# Editing an antibody Fv against a Selenomonadales helix-turn-helix domain protein

Target sequence: MKPDYVVIGLRLKEARNQVKITQQELAAFAGVSVSYVKNTERGGKPSLEYLLSVAEKCNKTIDWLLNRVHSDNKSQTQEVEAIFDPDLKQMVDVLKKLMESDNQHLRGWTIIQFQNAFKEHYTATDD

Starting Fv, with each chain numbered sequentially: VH: EVQLVQSGAEVKKPGESLKISCRGSGYNSAEYYIGWVRQMPGKGLEWMGIIHPGFSVIRYSPSFQGQVTISADKSINTAYLQWSSLKASDTAMYYCARLKPSDGGPYGWFDYWGQGTLVTVSS VL: DIQMTQSPSSLSASVGDRVTITCRASQSISSYLNWYQQKPGKTPKLLIYAASTLQSGVPSRFSGSGSGTDFTLTISSLQPEDFATYYCQQADFSSPFSFGQGTKVEIK

In silico complex, binder last:
């Protein structure tokens, strides 16, 4: 399947414009000449390394730059830190359930129990 | 005519700070990087890092990350290499060189070189 | 990171000899390889960029070839002024730049 480099070039230009940088600034970041940037925005074939640089600088995904998705998933999705310790994950899940309860008394009780249980480790003011 | 003119030789003691300079002329500085290259006595060339002075885009060699500071003043087309605390092992020749980025992809080459700055660090 | 290994580390040759220096990259660098010459006590000078493109003002007896991982600098007829150390360098912005360790060429 042949990529549509005219459409990719429009996406490259749009990505650069959304972060409000010049072709010269993008070229400086990506390690290419300004002529290279201009050429890719006019339908020239970008290298994979260049696409990775544009994605990083302009906060886009490769799929967005290649016109394979309609939305900017990277800008709309926060990465959730993965918890690999199963005991820690269970503790966090239980606390989330209790703190997200519509029962204000349960929420308040949870805070008090946690503070009392871990008093020596709890920074009450969190300065 | 493209020229890179480096600051003069330095004789320093361990623990002292130092900032050496590389002034470019005869070209559009917005189109080029300046790189720093170390050559220890009797040794080969070691890439230290590059800076694009126009946009302060900096890349360090992993071997020099955190050991030196590369900076620039685009108003006078000058790049700097700086140590906060010199060691005897920093004794070397330091070259700056202009990096020309390719029209064909993300790579470049050092087409013009400064004369070098000899830094000697001894007790 | 990409390591560049030059061979040989040094060589001696006579004026008029064909001299070949090789440079091997630890992974493919396409044609993103440069060659530099450094005469004793002098600053480095660019000879060849993009594996095979001769820099302006460099004598035509210098040539470069190769792509991927294996690269060659050739001096077709060695001259007395070619006494120098030669360095290859990869300069792909996707990784840290690196120089080979150098090849010292001495005239017999």

All structures and binding outcomes here are computed rather than measured.

## Round 1: VH G105M

Carrying VH G105M, the Fv is predicted to bind far more weakly than the starting design, which remains the baseline. In CDR-H3, G105 grazes target G31, V32 and Y36. The methionine variant has no reliable modelled pose, suggesting little room for a long side chain here.

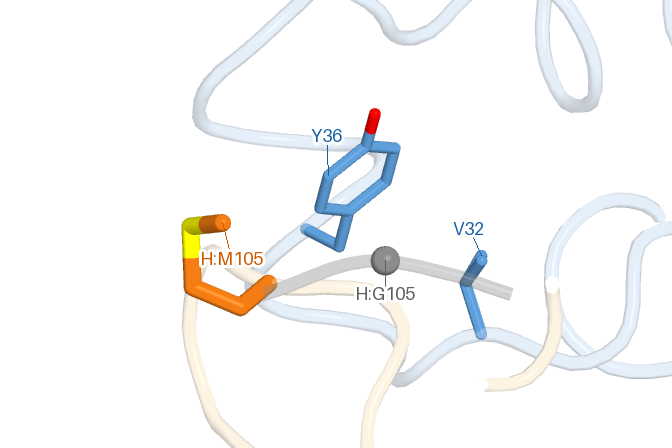
VH G105M near target V32 and Y36, with the old side chain gray, the new one orange and target residues blue. In every panel, a dashed line is a polar contact in that particular model; the text counts only contacts that most of the models share.

## Round 2: VH F55S and P106R

Together, VH F55S and P106R sharply lower predicted affinity. F55 in CDR-H2 covers Q24, E25 and A28 on a target helix, while P106 in CDR-H3 rests on target V32. Both nonpolar rings give way to polar side chains, and no dependable pose remains to apportion the loss.

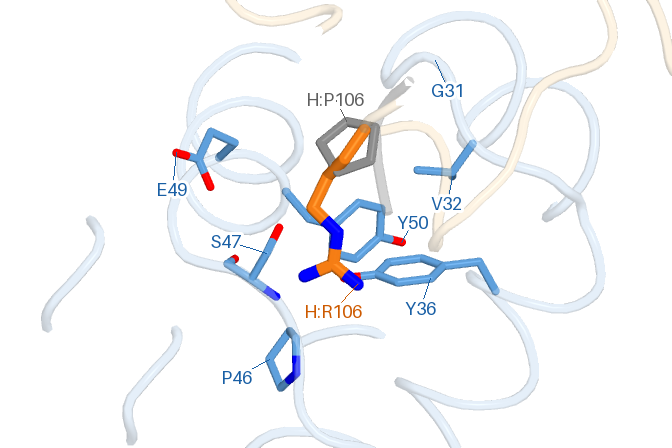
VH P106R, overlaid on the baseline pose, near target V32, E49 and Y50.

## Round 3: VH A30D, VH Y33E and VL A91V

With VH A30D, VH Y33E and VL A91V, predicted binding deteriorates greatly. In CDR-H1, A30 brushes target Q24, while Y33 lies against target A28 and hydrogen-bonds to the backbone of A28 and G31. VL A91 makes no lasting contact. Glutamate would suit backbone carbonyls poorly, but the variant's pose is uncertain and no edit is isolated.

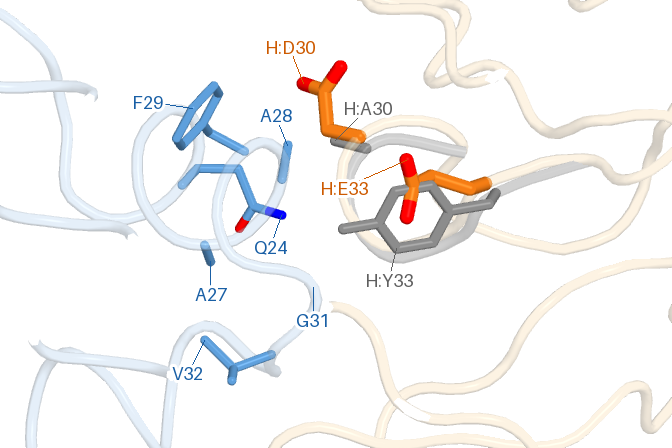
VH Y33E and A30D, overlaid on the baseline pose, near target Q24, A28 and G31.

## Round 4: VH E31D, VH V57T and VL F93D

Binding after VH E31D, VH V57T and VL F93D is computed to be much worse. VH E31 only skims target Q24, but V57 in CDR-H2 meets target A28 and F29, and F93 in CDR-L3 covers target G31. Making two nonpolar contacts polar may be the cost, though no trustworthy pose confirms it.

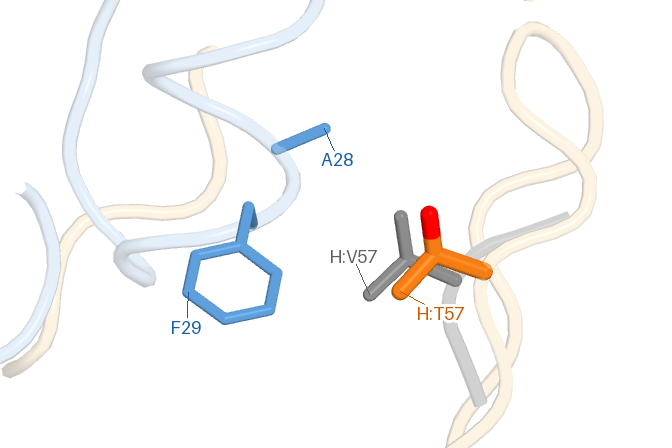
VH V57T, overlaid on the baseline pose, near target A28 and F29.

## Round 5: VH Y33I and F55N

When VH Y33I and F55N are introduced, the modelled complex is far weaker, with no settled pose. Isoleucine cannot supply the tyrosine's hydrogen bonds, and asparagine offers less surface to target Q24, E25 and A28. Either change could be responsible.

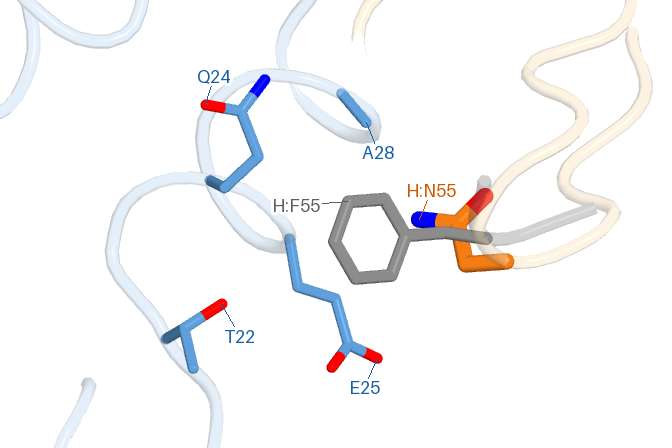
VH F55N, overlaid on the baseline pose, near target Q24, E25 and A28.

## Round 6: VH P101A

The prediction for VH P101A is greatly reduced binding. This CDR-H3 proline nestles against V32 and S33 in a target loop, and the alanine variant cannot be placed reliably. Proline probably contributes both contact surface and backbone rigidity.

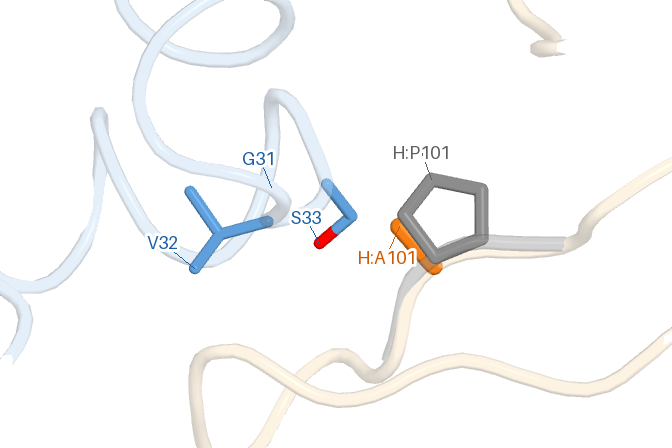
VH P101A, overlaid on the baseline pose, near target V32 and S33.

## Round 7: VH Y33H

Carrying VH Y33H, the Fv is predicted to be a much stronger binder, and it becomes the baseline. Histidine keeps the packing and backbone hydrogen bond at target A28 but gives up the bond to target G31. VL F93 gains contact with target A30. A smaller ring that still donates a hydrogen bond may let the Fv seat more snugly.

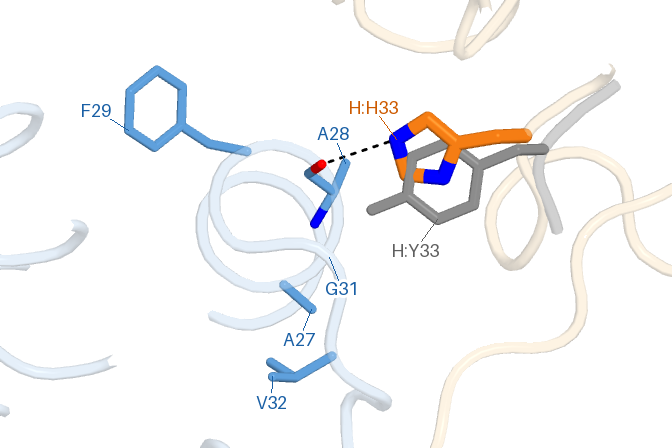
VH Y33H near target A28 and G31.

## Round 8: VH S102G and P106S

Against the new baseline, VH S102G and P106S lower predicted affinity. The backbone of S102 makes two hydrogen bonds to target S33, which glycine only grazes, perhaps because the loop loosens. S106 bonds to the target A30 backbone but forfeits proline's packing on target V32 and E49. The new bond apparently does not repay these losses.

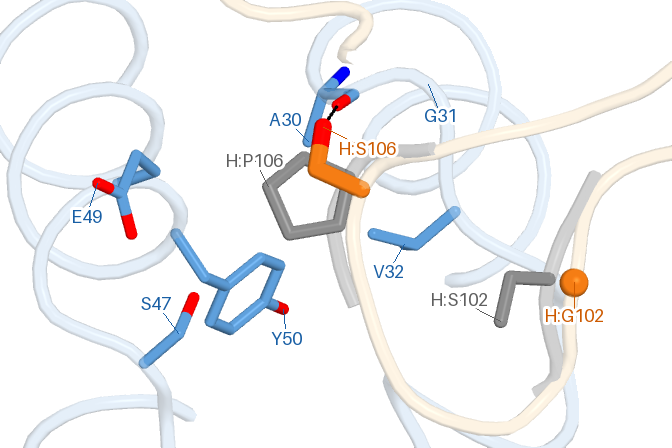
VH P106S and S102G near target A30, V32 and E49.

## Round 9: VH H33E and F55N

With VH H33E and F55N, predicted binding deteriorates steeply, and no convincing pose emerges. Both rings normally lie against target A28. As in round 5, replacing them together plausibly strips this helix of its cover.

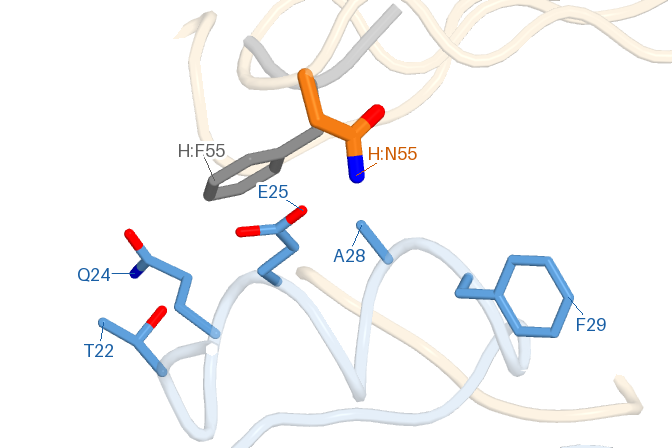
VH F55N, overlaid on the baseline pose, near target Q24, E25 and A28.

## Round 10: VH D103I

Binding after VH D103I is computed to be far worse. The CDR-H3 aspartate hydrogen-bonds to target S33, whereas isoleucine merely brushes S33 and Y36. VH S102 also loses its backbone-to-backbone bond with target S33, so the aspartate seems to hold its neighbour in position too.

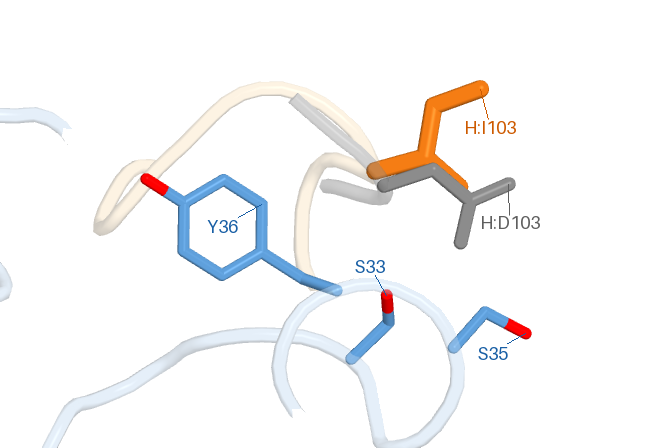
VH D103I near target S33, S35 and Y36.

## Round 11: VH F55E and R59M

When VH F55E and R59M are introduced, the modelled complex is much weaker and lacks a reliable pose. Glutamate would put negative charge beside target E25, and methionine cannot reproduce the hydrogen bond from R59, in CDR-H2, to the target F29 backbone. The two effects cannot be separated.

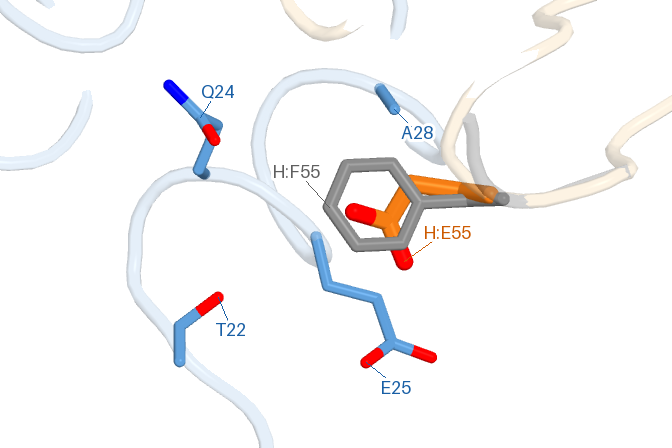
VH F55E, overlaid on the baseline pose, near target Q24, E25 and A28.

## Round 12: VH V57M and VL D92K

VH V57M with VL D92K is predicted to enhance binding, and both edits carry forward. Methionine keeps valine's contacts with target A28 and F29. In CDR-L3, D92 sits close to the like-charged target E49, whereas lysine lies against it and forms a salt bridge. Turning repulsion into attraction is an appealing explanation, although methionine may contribute as well.

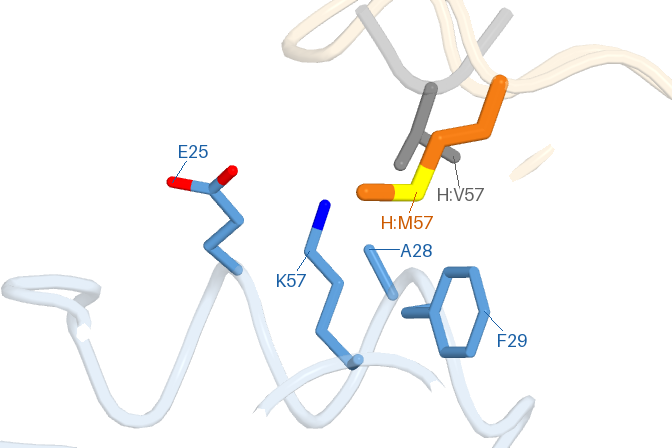
VH V57M near target E25, A28 and F29.

## Round 13: VH A30I, VH G104S and VL S30Y

Carrying VH A30I, VH G104S and VL S30Y, the Fv is predicted to bind more strongly, and all three join the baseline. VH I30 keeps the packing that alanine now makes on target Q24 and adds a hydrogen bond from its own backbone. In CDR-L1, tyrosine reaches target E49, packing and hydrogen-bonding where serine had no stable contact. VH S104, like the glycine, only skims target Y36. Together the gains seem to outweigh a lost bond between VH R59 and target F29.

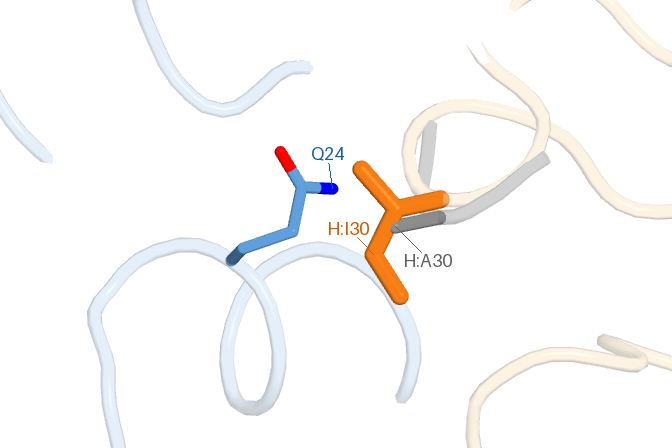
VH A30I beside target Q24.

## Round 14: VH D103L and VL Y30T

Relative to that baseline, VH D103L and VL Y30T lower predicted affinity. Leucine drops the hydrogen bond to target S33, as isoleucine did, and threonine appears too short to reach target E49. VH P106 also loses contact with target Y50.

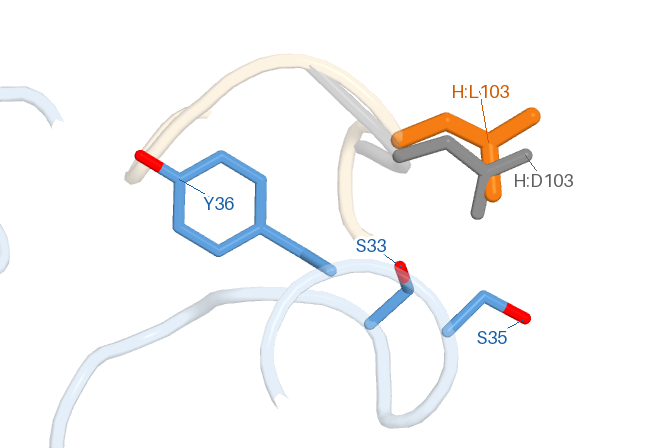
VH D103L near target S33, S35 and Y36.

## Round 15: VH H52W, D103E and G105V

With VH H52W, D103E and G105V, predicted binding deteriorates severely. H52 in CDR-H2 sits against target A28, D103 bonds to target S33, and G105 skirts target V32. Every edit enlarges a residue at the interface, so crowding is plausible, but there is no dependable pose to show it.

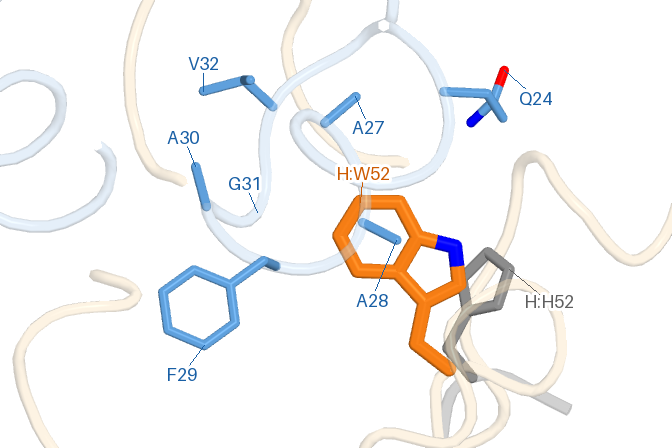
VH H52W, overlaid on the baseline pose, near target A27, A28 and F29.

## Round 16: VH M57T and G105E

Binding after VH M57T and G105E is computed to be much worse. M57 spans target E25, A28 and F29, while threonine holds none of them. E105 makes only glancing contacts, adding target S47 to glycine's set. VH S102 also loses a hydrogen bond to target S33, and VH P106 and VL Y30 lose packing on target Y50 and E49, respectively, suggesting a wider shift.

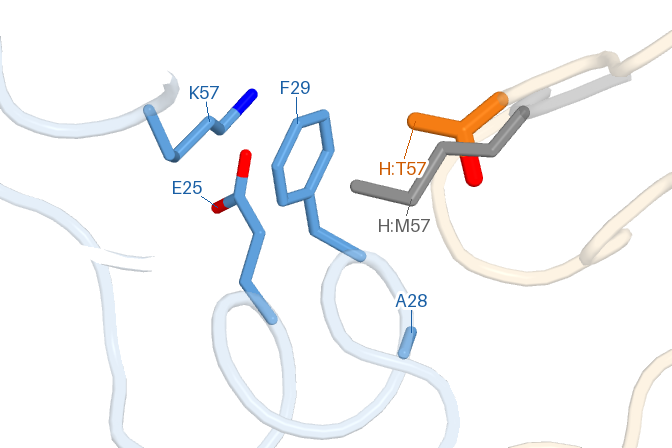
VH M57T near target E25, A28 and F29.

## Round 17: VH F55S

When VH F55S is introduced alone, the modelled complex is weaker. Serine just reaches target A28, leaving Q24 and E25 without the ring's cover. VH M57 loses target A28, and VL Y30 loses target E49, which VL S94 now hydrogen-bonds instead. The phenylalanine thus appears to steady contacts well beyond its own.

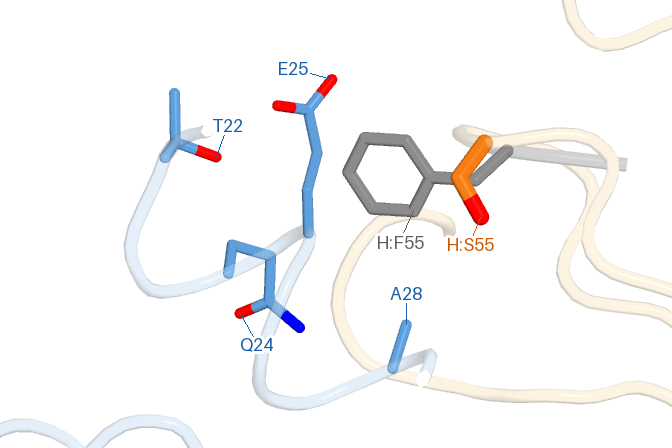
VH F55S near target Q24, E25 and A28.

## What the target wants from a binder

The best design comes from round 13 and is predicted to bind far better than the start. It carries VH A30I, Y33H, V57M and G104S with VL S30Y and D92K.

Final sequences: VH: EVQLVQSGAEVKKPGESLKISCRGSGYNSIEYHIGWVRQMPGKGLEWMGIIHPGFSMIRYSPSFQGQVTISADKSINTAYLQWSSLKASDTAMYYCARLKPSDSGPYGWFDYWGQGTLVTVSS VL: DIQMTQSPSSLSASVGDRVTITCRASQSIYSYLNWYQQKPGKTPKLLIYAASTLQSGVPSRFSGSGSGTDFTLTISSLQPEDFATYYCQQAKFSSPFSFGQGTKVEIK

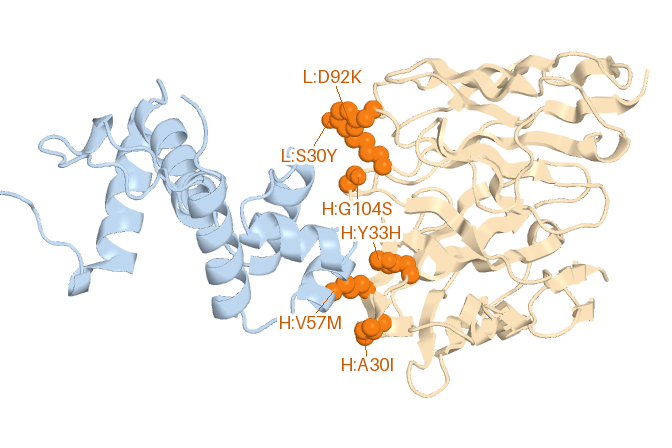
The whole final complex, with the target pale blue, the Fv pale orange and side chains that differ from the start as orange spheres.

Along the target helix from Q24 to F29, the predictions favor rings and nonpolar side chains: VH I30, H33, H52, F55 and M57. Histidine at VH 33, which both packs and bonds to the backbone, gives the only gain traced to a single edit.

At the target loop from G31 to S33, they favor a precisely shaped CDR-H3. VH P101 and P106 pack, the backbones of VH S102 and Y107 make hydrogen bonds, VH D103 bonds to target S33, and VH 105 stays glycine. VL F93 covers target A30 and G31.

Near target E49, they favor a long hydrogen-bond donor such as VL Y30, and lysine over aspartate at VL 92. Both arrived with other edits, and the lysine's salt bridge is not among the final model's main contacts.

The predictions argue against small or polar replacements at VH 55, threonine at VH 57, nonpolar residues at VH 103, bulk at VH 105 and losing either CDR-H3 proline.